Substitutions in a minibinder against a type 11 methyltransferase

A phenylalanine on one of the target's helices, met by tyrosine, methionine and phenylalanine side chains from the binder, is the landmark of this site. The target is a type 11 methyltransferase from an Acidobacteriota bacterium, and the binder is an 80-residue helical minibinder. All structures and binding outcomes here come from prediction, and none has been measured.

Target sequence: MQVLDIGCGKNKRLGAIGMDRIALTGVDVVHDLDVFPYPFADNTFDEIYATHVIEHVDSIVRAMEEIHRLAKPNGKVVVVTPHYSDFQSWNDPTHKWHLTTYSFRYFREDYESSYYSKARFKTEKIHIDMARLWRALGFQHLINFSLQHEALRSITKFWEGYLSLVVRAGAMTFVLRAIKECVGRDSAACAPNPTRHLNAETSRPRD

Starting binder sequence: SDADADLYRVMGEYFEEMVAMWKRGASPEDIARVHAKAKRENRRAAALIELGLLMHFMANEPGSPRAKEFLRLMREVMLQ

The two are predicted to dock like this:
């Protein structure tokens, strides 16, 4: 199992290859995340972690394309970034992006407006942490349950659009799977994904 | 945690069913009956389901007479 921890800082995952722009204890590769390509071969990693990193990069699209390149087919990619309603996200003057639970839908196969990039990910899970008050009152459970169930999507949308500046989230975690074309030309050996993504409820949001 | 797991189990068993029942025009009383089953299994889960249904109605048809009657009935069940 090959694991990459991007922007690992002082808290690199045990057994991972750590990459950071600053030479700290535990960093195995010193590299600026805004400099491409990242210094690894295609299809190298089973798992890639980008914890509190993506909000700092110049281009999320370019960073995600590189993460996609580095991930093995069906490789797990875990992105942790503050939800836009987390006021501490706005404290840090180096944060360039303030993201929502919808921010990575542009990499989904089933989203019609996925034209910013050819990189595709399946979203396996979205998890929202909330402050202790809202967790104790059950808002964290309700929203996370709603995020797991397409039929309950309107609950997440209502919270995020109308309540989240009061019922604030903190960390937001995306668990993604890299969707890759088959190696070589043997399409019979591939796990095919020609399904009707455009018929999903997520393909009909208002603009 | 094990309390969280039970919460999610009860929500998983009843919540989507209740939304589906509402969408197909089931009576508030029928939906309240299903909610009462959830409440017997986990009171906190039932409360969160009611809150989620409120948010669902606010998103899809705020202020409809049927949504108001449903929420009124659910609150009476919750408070009793």
């Amino acid at each position: 199992m090959q694991v990459l921890d991007i922007g690992c800082g002082k808290n690199k995952r045990l057994g991972a290859i750590g990459m950071d722009r600053i030479a700290l204890t535990g960093v195995d590769v010193v590299h600026d995340l805004d400099v491409f390509p990242y210094p690894f071969a295609d299809n190298t990693f089973d798992e890639i972690y980008a914890t509190h990193v993506i909000e700092h990069v110049d281009s999320i699209v370019r960073a995600m394309e590189e993460i996609h390149r580095l991930a093995k087919p069906n490789g797990k990619v875990v992105v942790v970034t503050p939800h836009y309603s987390d006021f501490q996200s706005w404290n840090d003057p180096t944060h360039k992006w303030h993201l929502t639970t919808y921010s990575f839908r542009y990499f989904r196969e089933d989203y019609e407006s996925s034209y910013y990039s050819k990189a595709r990910f399946k979203t396996e899970k979205i998890h929202i942490d909330m402050a202790r008050l809202w967790r104790a009152l059950g808002f964290q459970h309700l929203i996370n349950f709603s995020l797991q169930h397409e039929a309950l999507r309107s609950i997440t949308k209502f919270w995020e659009g109308y309540l989240s500046l009061v019922v604030r989230a903190g960390a937001m975690t995306f668990v993604l799977r890299a969707i890759k074309e088959c190696v070589g030309r043997d399409s019979a050996a591939c796990a095919p994904n020609p399904t009707r993504h455009l018929n999903a409820e997520t393909s009909r949001p208002r603009d | 945690s094990d309390a969280d797991a039970d919460l999610y189990r009860v929500m998983g068993e009843y919540f989507e069913e209740m939304v589906a029942m509402w969408k197909r025009g089931a009576s508030p009383e029928d939906i309240a009956r299903v909610h009462a089953k959830a409440k017997r299994e986990n009171r906190r889960a039932a409360a969160l389901i009611e809150l989620g249904l409120l948010m669902h109605f606010m998103a899809n048809e705020p202020g409809s007479p049927r949504a108001k009657e449903f929420l009124r009935l659910m609150r009476e069940v919750m408070l009793q």

That phenylalanine is target Phe145. In the starting design, which is the first running best, binder helix 1 lies against it and against target His141, Leu142, His149 and Leu152. Binder helix 3 runs from the backbone of target Arg135 and Ala136 to target Ser154, Ile155, Phe158 and Trp159. Every substitution is made in the binder.

1. The design with p.Leu7Gln, in helix 1, ranks worse than the start. Binder Leu7 rests against target His141, whereas the glutamine variant cannot be placed on the target with confidence, so its contacts are unknown. A polar amide may be a poor replacement for a hydrocarbon lying against the histidine ring. Leu7 stays.

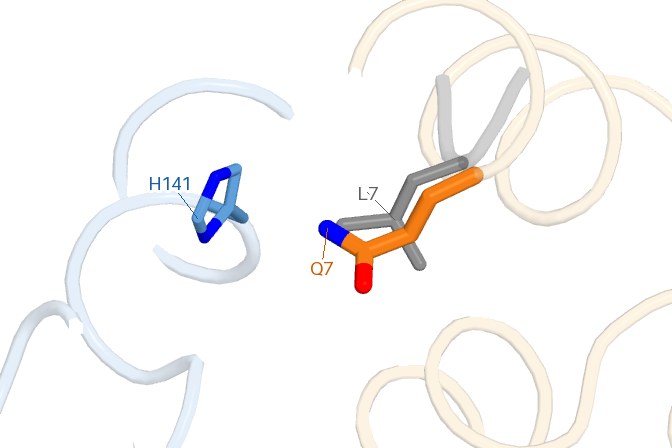
Close-up of p.Leu7Gln beside target His141, with the variant laid onto the earlier design's pose, the old side chain in gray, the new one in orange and the target in blue. Dashes in these pictures mark polar contacts in a single prediction; a bond that most other predictions lack is treated as absent in the text.

2. With p.Glu16Leu, further along helix 1, predicted binding is much stronger. The glutamate touches target His149 and forms a hydrogen bond with it. Leucine gives up the bond but stays against His149 and also reaches target Phe145 and Leu152. Elsewhere, binder Met55 gains contact with target Phe139, and binder Met11 loses contact with target Leu142. Covering this largely nonpolar patch appears to be worth more than the hydrogen bond. This design becomes the running best.

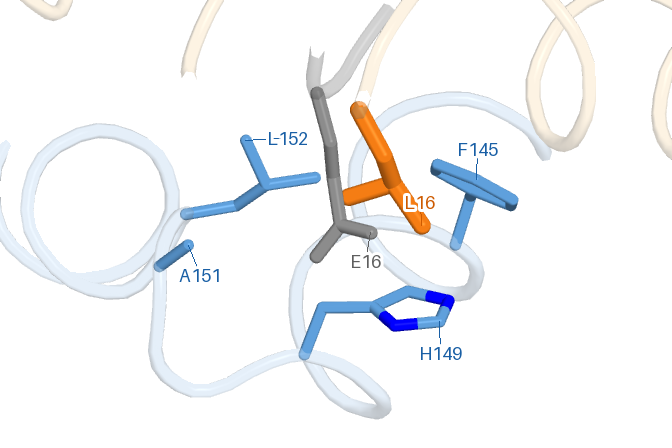
The p.Glu16Leu substitution is shown with target Phe145, His149, Ala151 and Leu152.

3. In helix 3, p.Gly52Ile is strongly disfavored by the calculation. The glycine only grazes target Leu142 and Ile155, and the isoleucine variant yields no reliable binding arrangement. The likely explanation is that the helix passes too close to the target here to admit a branched side chain, even a hydrophobic one. Gly52 is kept.

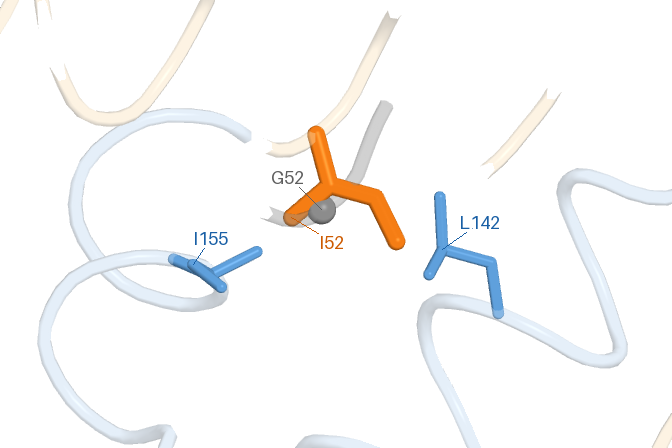
Target Leu142 and Ile155 are drawn around p.Gly52Ile.

4. The predicted effect of p.Arg44Ser, also in helix 3, is negative. In the running best, the arginine donates a hydrogen bond to the backbone of target Ala136. Serine makes no lasting contact with the target, presumably because it is too short to span the gap. A new contact between binder His56 and target Ile155 does not make up the difference, and Arg44 remains.

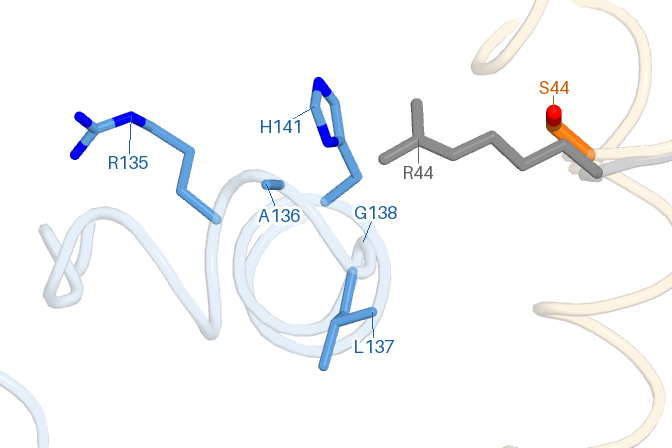
The p.Arg44Ser substitution appears with target Arg135, Ala136, Leu137, Gly138 and His141.

5. The helix 3 substitution p.Ala59Asp is computed to be unfavorable. Alanine and aspartate both lie against target Phe158, so the contacts alone do not explain the result. One plausible cost is that a carboxylate pressed against an aromatic ring loses water and gains no polar partner. The running best keeps Ala59.

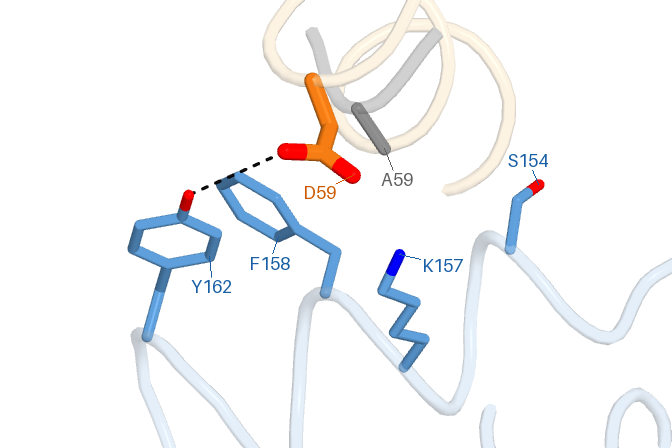
This view of p.Ala59Asp includes target Ser154, Lys157, Phe158 and Tyr162.

6. With p.Leu7Asn in helix 1, the design ranks far worse. As with glutamine, replacing the leucine that sits on target His141 leaves the modelled complex too uncertain to interpret. The two amides together suggest that a polar side chain suits this position poorly. The substitution is dropped.

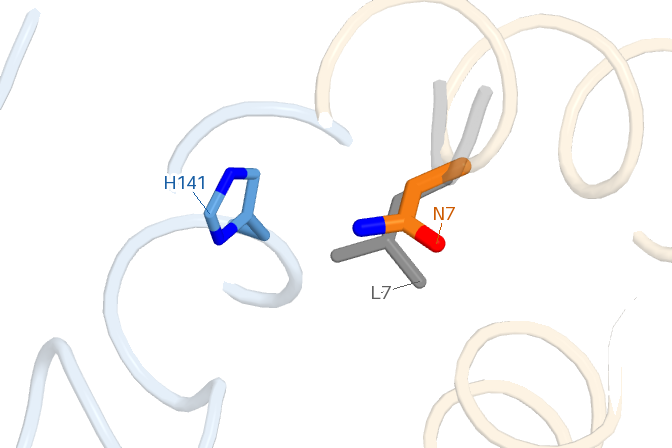
The p.Leu7Asn substitution is shown next to target His141.

7. Predicted binding is weaker with p.Arg44Met in helix 3. Methionine is long enough to brush target Ala136, Leu137 and Gly138, but it cannot donate the hydrogen bond that arginine makes to the Ala136 backbone. Taken with the serine result, this suggests that the position needs a donor group as well as reach. Arg44 is again retained.

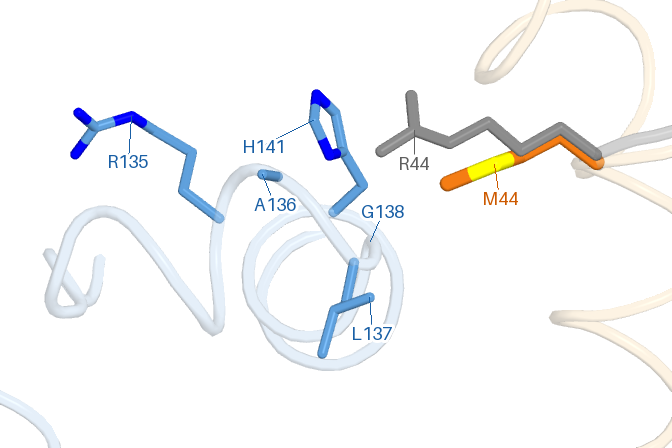
Target Arg135, Ala136, Leu137, Gly138 and His141 are drawn with p.Arg44Met.

8. The calculation disfavors p.Gly12Val, in helix 1. Glycine makes only glancing contact with target Phe145, and valine sits against the ring more fully, so no lost contact accounts for the outcome. Valine may crowd a ring already surrounded by binder side chains, or its branching may fit this stretch of helix badly. Gly12 stays.

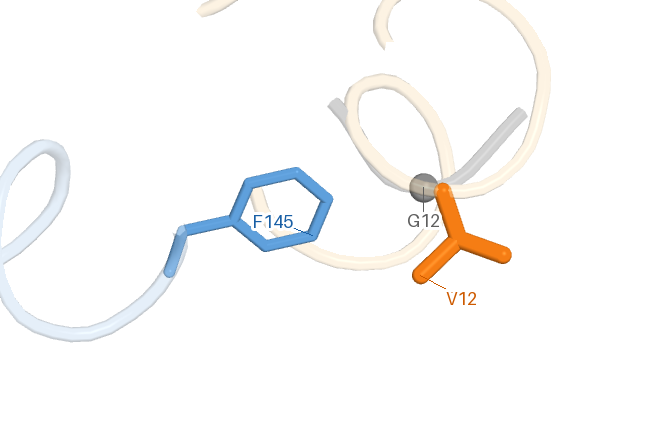
The p.Gly12Val substitution is shown beside target Phe145.

9. The design with p.His56Tyr, in helix 3, ranks better. Histidine forms a hydrogen bond with target Ser154, while tyrosine instead lies against target Ile155. Binder Ala59 also comes into contact with Ser154. As at position 16, a polar interaction is exchanged for nonpolar packing, and the larger ring probably helps by covering the isoleucine. The running best now carries p.Glu16Leu/p.His56Tyr.

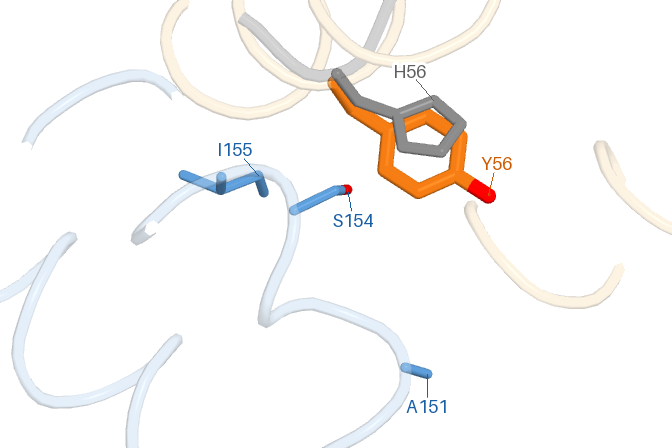
This view of p.His56Tyr includes target Ala151, Ser154 and Ile155.

10. The predicted effect of p.Ala47Arg, in helix 3, is about neutral. Neither side chain holds a contact with the target, which may be why such a large change in size and charge is tolerated. Binder Met55 loses its contact with target Phe139 at no evident cost. The substitution is not carried forward.

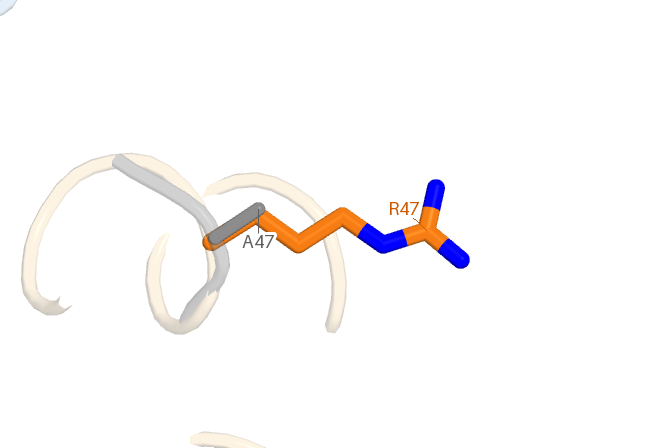
The p.Ala47Arg substitution is shown with no target residue near enough to draw.

11. In helix 4, p.Phe70Leu is computed to be favorable. Neither phenylalanine nor leucine engages the target consistently, so the interface contacts offer no explanation. The smaller side chain might let the binder's own helices settle together better, though that is conjecture. It joins the running best, now p.Glu16Leu/p.His56Tyr/p.Phe70Leu.

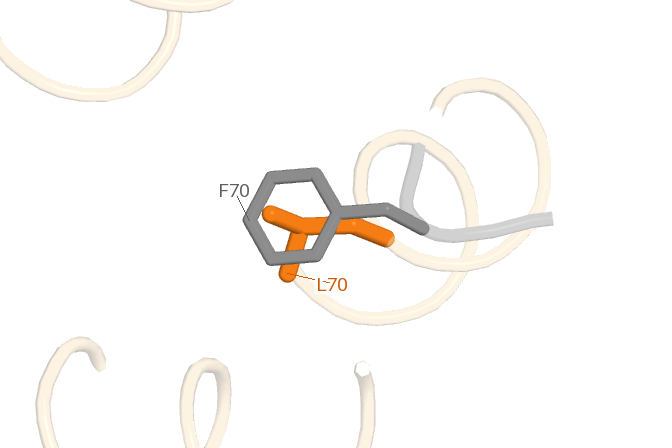
No target residue lies close enough to appear in this view of p.Phe70Leu.

12. With p.Phe15His, in helix 1, predicted binding is much weaker. The phenylalanine nestles among target Leu142, Phe145, Leu152 and Ile155. Histidine stays against Phe145 and Leu152 but no longer reaches Leu142 or Ile155. Its smaller, more polar ring probably underfills this hydrophobic hollow and buries nitrogens that would otherwise bond to water. Phe15 is kept.

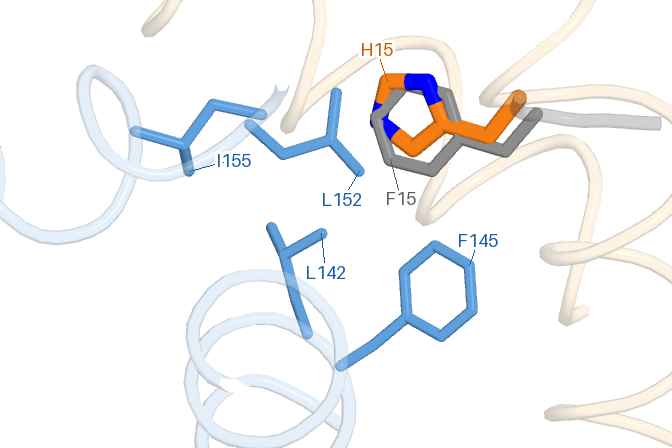
Target Leu142, Phe145, Leu152 and Ile155 surround p.Phe15His.

13. The design with p.Asn60Ser, in helix 3, ranks about level with the running best. Asparagine forms a hydrogen bond with target Ser154, and serine has no persistent contact. The bond therefore seems to add little, perhaps because water can satisfy the same groups. With nothing gained, Asn60 stays.

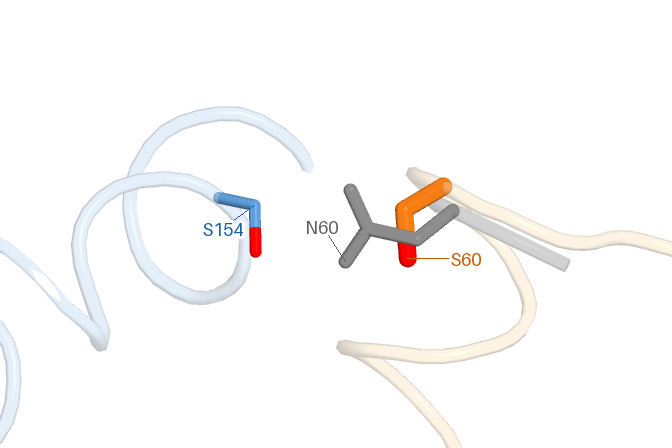
The p.Asn60Ser substitution is shown with target Ser154.

14. The helix 3 substitution p.Arg44Asp is computed to be highly unfavorable. In the current running best, arginine forms hydrogen bonds to the backbone of target Arg135 and Ala136. Aspartate keeps no stable contact, and binder Met11 also loses its contact with target His141. Like serine and methionine, aspartate fails to replace the backbone bonding, and its negative charge may additionally be repelled by the carbonyl oxygens. The running best is unchanged.

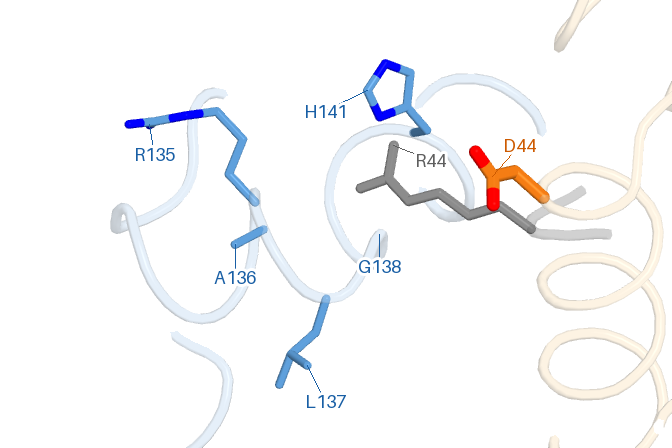
This view of p.Arg44Asp includes target Arg135, Ala136, Leu137, Gly138 and His141.

15. Predicted binding is essentially unchanged by p.Leu48His, in helix 3. Leucine lies over target Gly138. Histidine keeps that contact, adds a hydrogen bond to the Gly138 backbone and touches target Leu142, while binder Tyr8 gains a hydrogen bond to target His141. In exchange, binder Arg44 loses its backbone bonds to target Arg135 and Ala136, and binder Met11 leaves His141. The gains and losses appear to cancel, and Leu48 remains.

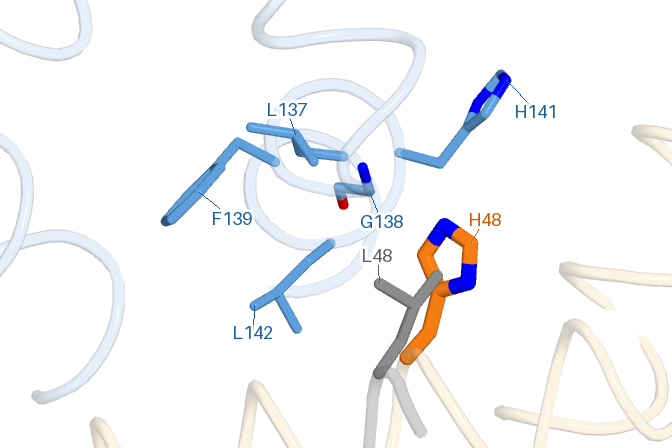
The p.Leu48His substitution appears with target Leu137, Gly138, Phe139, His141 and Leu142.

16. The predicted effect of p.Leu7Phe, in helix 1, is strongly negative. Phenylalanine still rests on target His141, but binder Asp4 and Met11 lose their packing against that residue. The bulkier ring may displace its neighbors from the histidine. Read alongside the glutamine and asparagine designs, this suggests that position 7 depends on leucine's shape as well as its nonpolar character. Leu7 is retained.

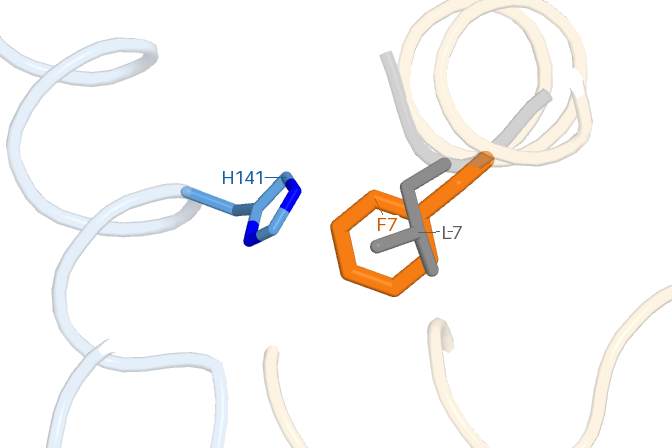
Target His141 is drawn beside p.Leu7Phe.

The best design overall is p.Glu16Leu/p.His56Tyr/p.Phe70Leu. It ranks far better than the start, and its interface is predicted with confidence.

Final binder sequence: SDADADLYRVMGEYFLEMVAMWKRGASPEDIARVHAKAKRENRRAAALIELGLLMYFMANEPGSPRAKELLRLMREVMLQ

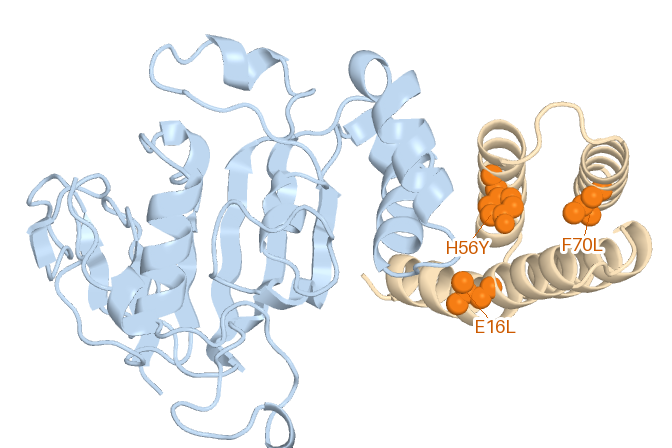
The whole final complex is shown with the target in pale blue, the binder in pale orange and the side chains of p.Glu16Leu/p.His56Tyr/p.Phe70Leu as orange spheres.

Against this target, the predictions favor a closely fitted, mostly nonpolar face on binder helices 1 and 3. On helix 1, they favor phenylalanine at position 15 among target Leu142, Phe145, Leu152 and Ile155, leucine at 16 over target Phe145, His149 and Leu152, and leucine at 7 against target His141. On helix 3, they favor tyrosine at 56 against target Ile155 and a small, uncharged residue at 59 beside target Phe158. The polar contact they most clearly support is from binder Arg44, a long hydrogen bond donor, to the backbone of target Arg135 and Ala136. Binder Asp4, Tyr8, Met11, Val19, Leu51, Met55 and Met58 also line the modelled interface but are not varied here.

Binder positions 47, 48 and 60 each tolerate the one alternative tried, and leucine is favored over phenylalanine at 70 without any steady target contact. The predictions disfavor amides or a bulky ring at 7, a polar ring at 15, aspartate at 59, branched side chains in place of Gly12 or Gly52, and every tested replacement of Arg44, the acidic one most of all.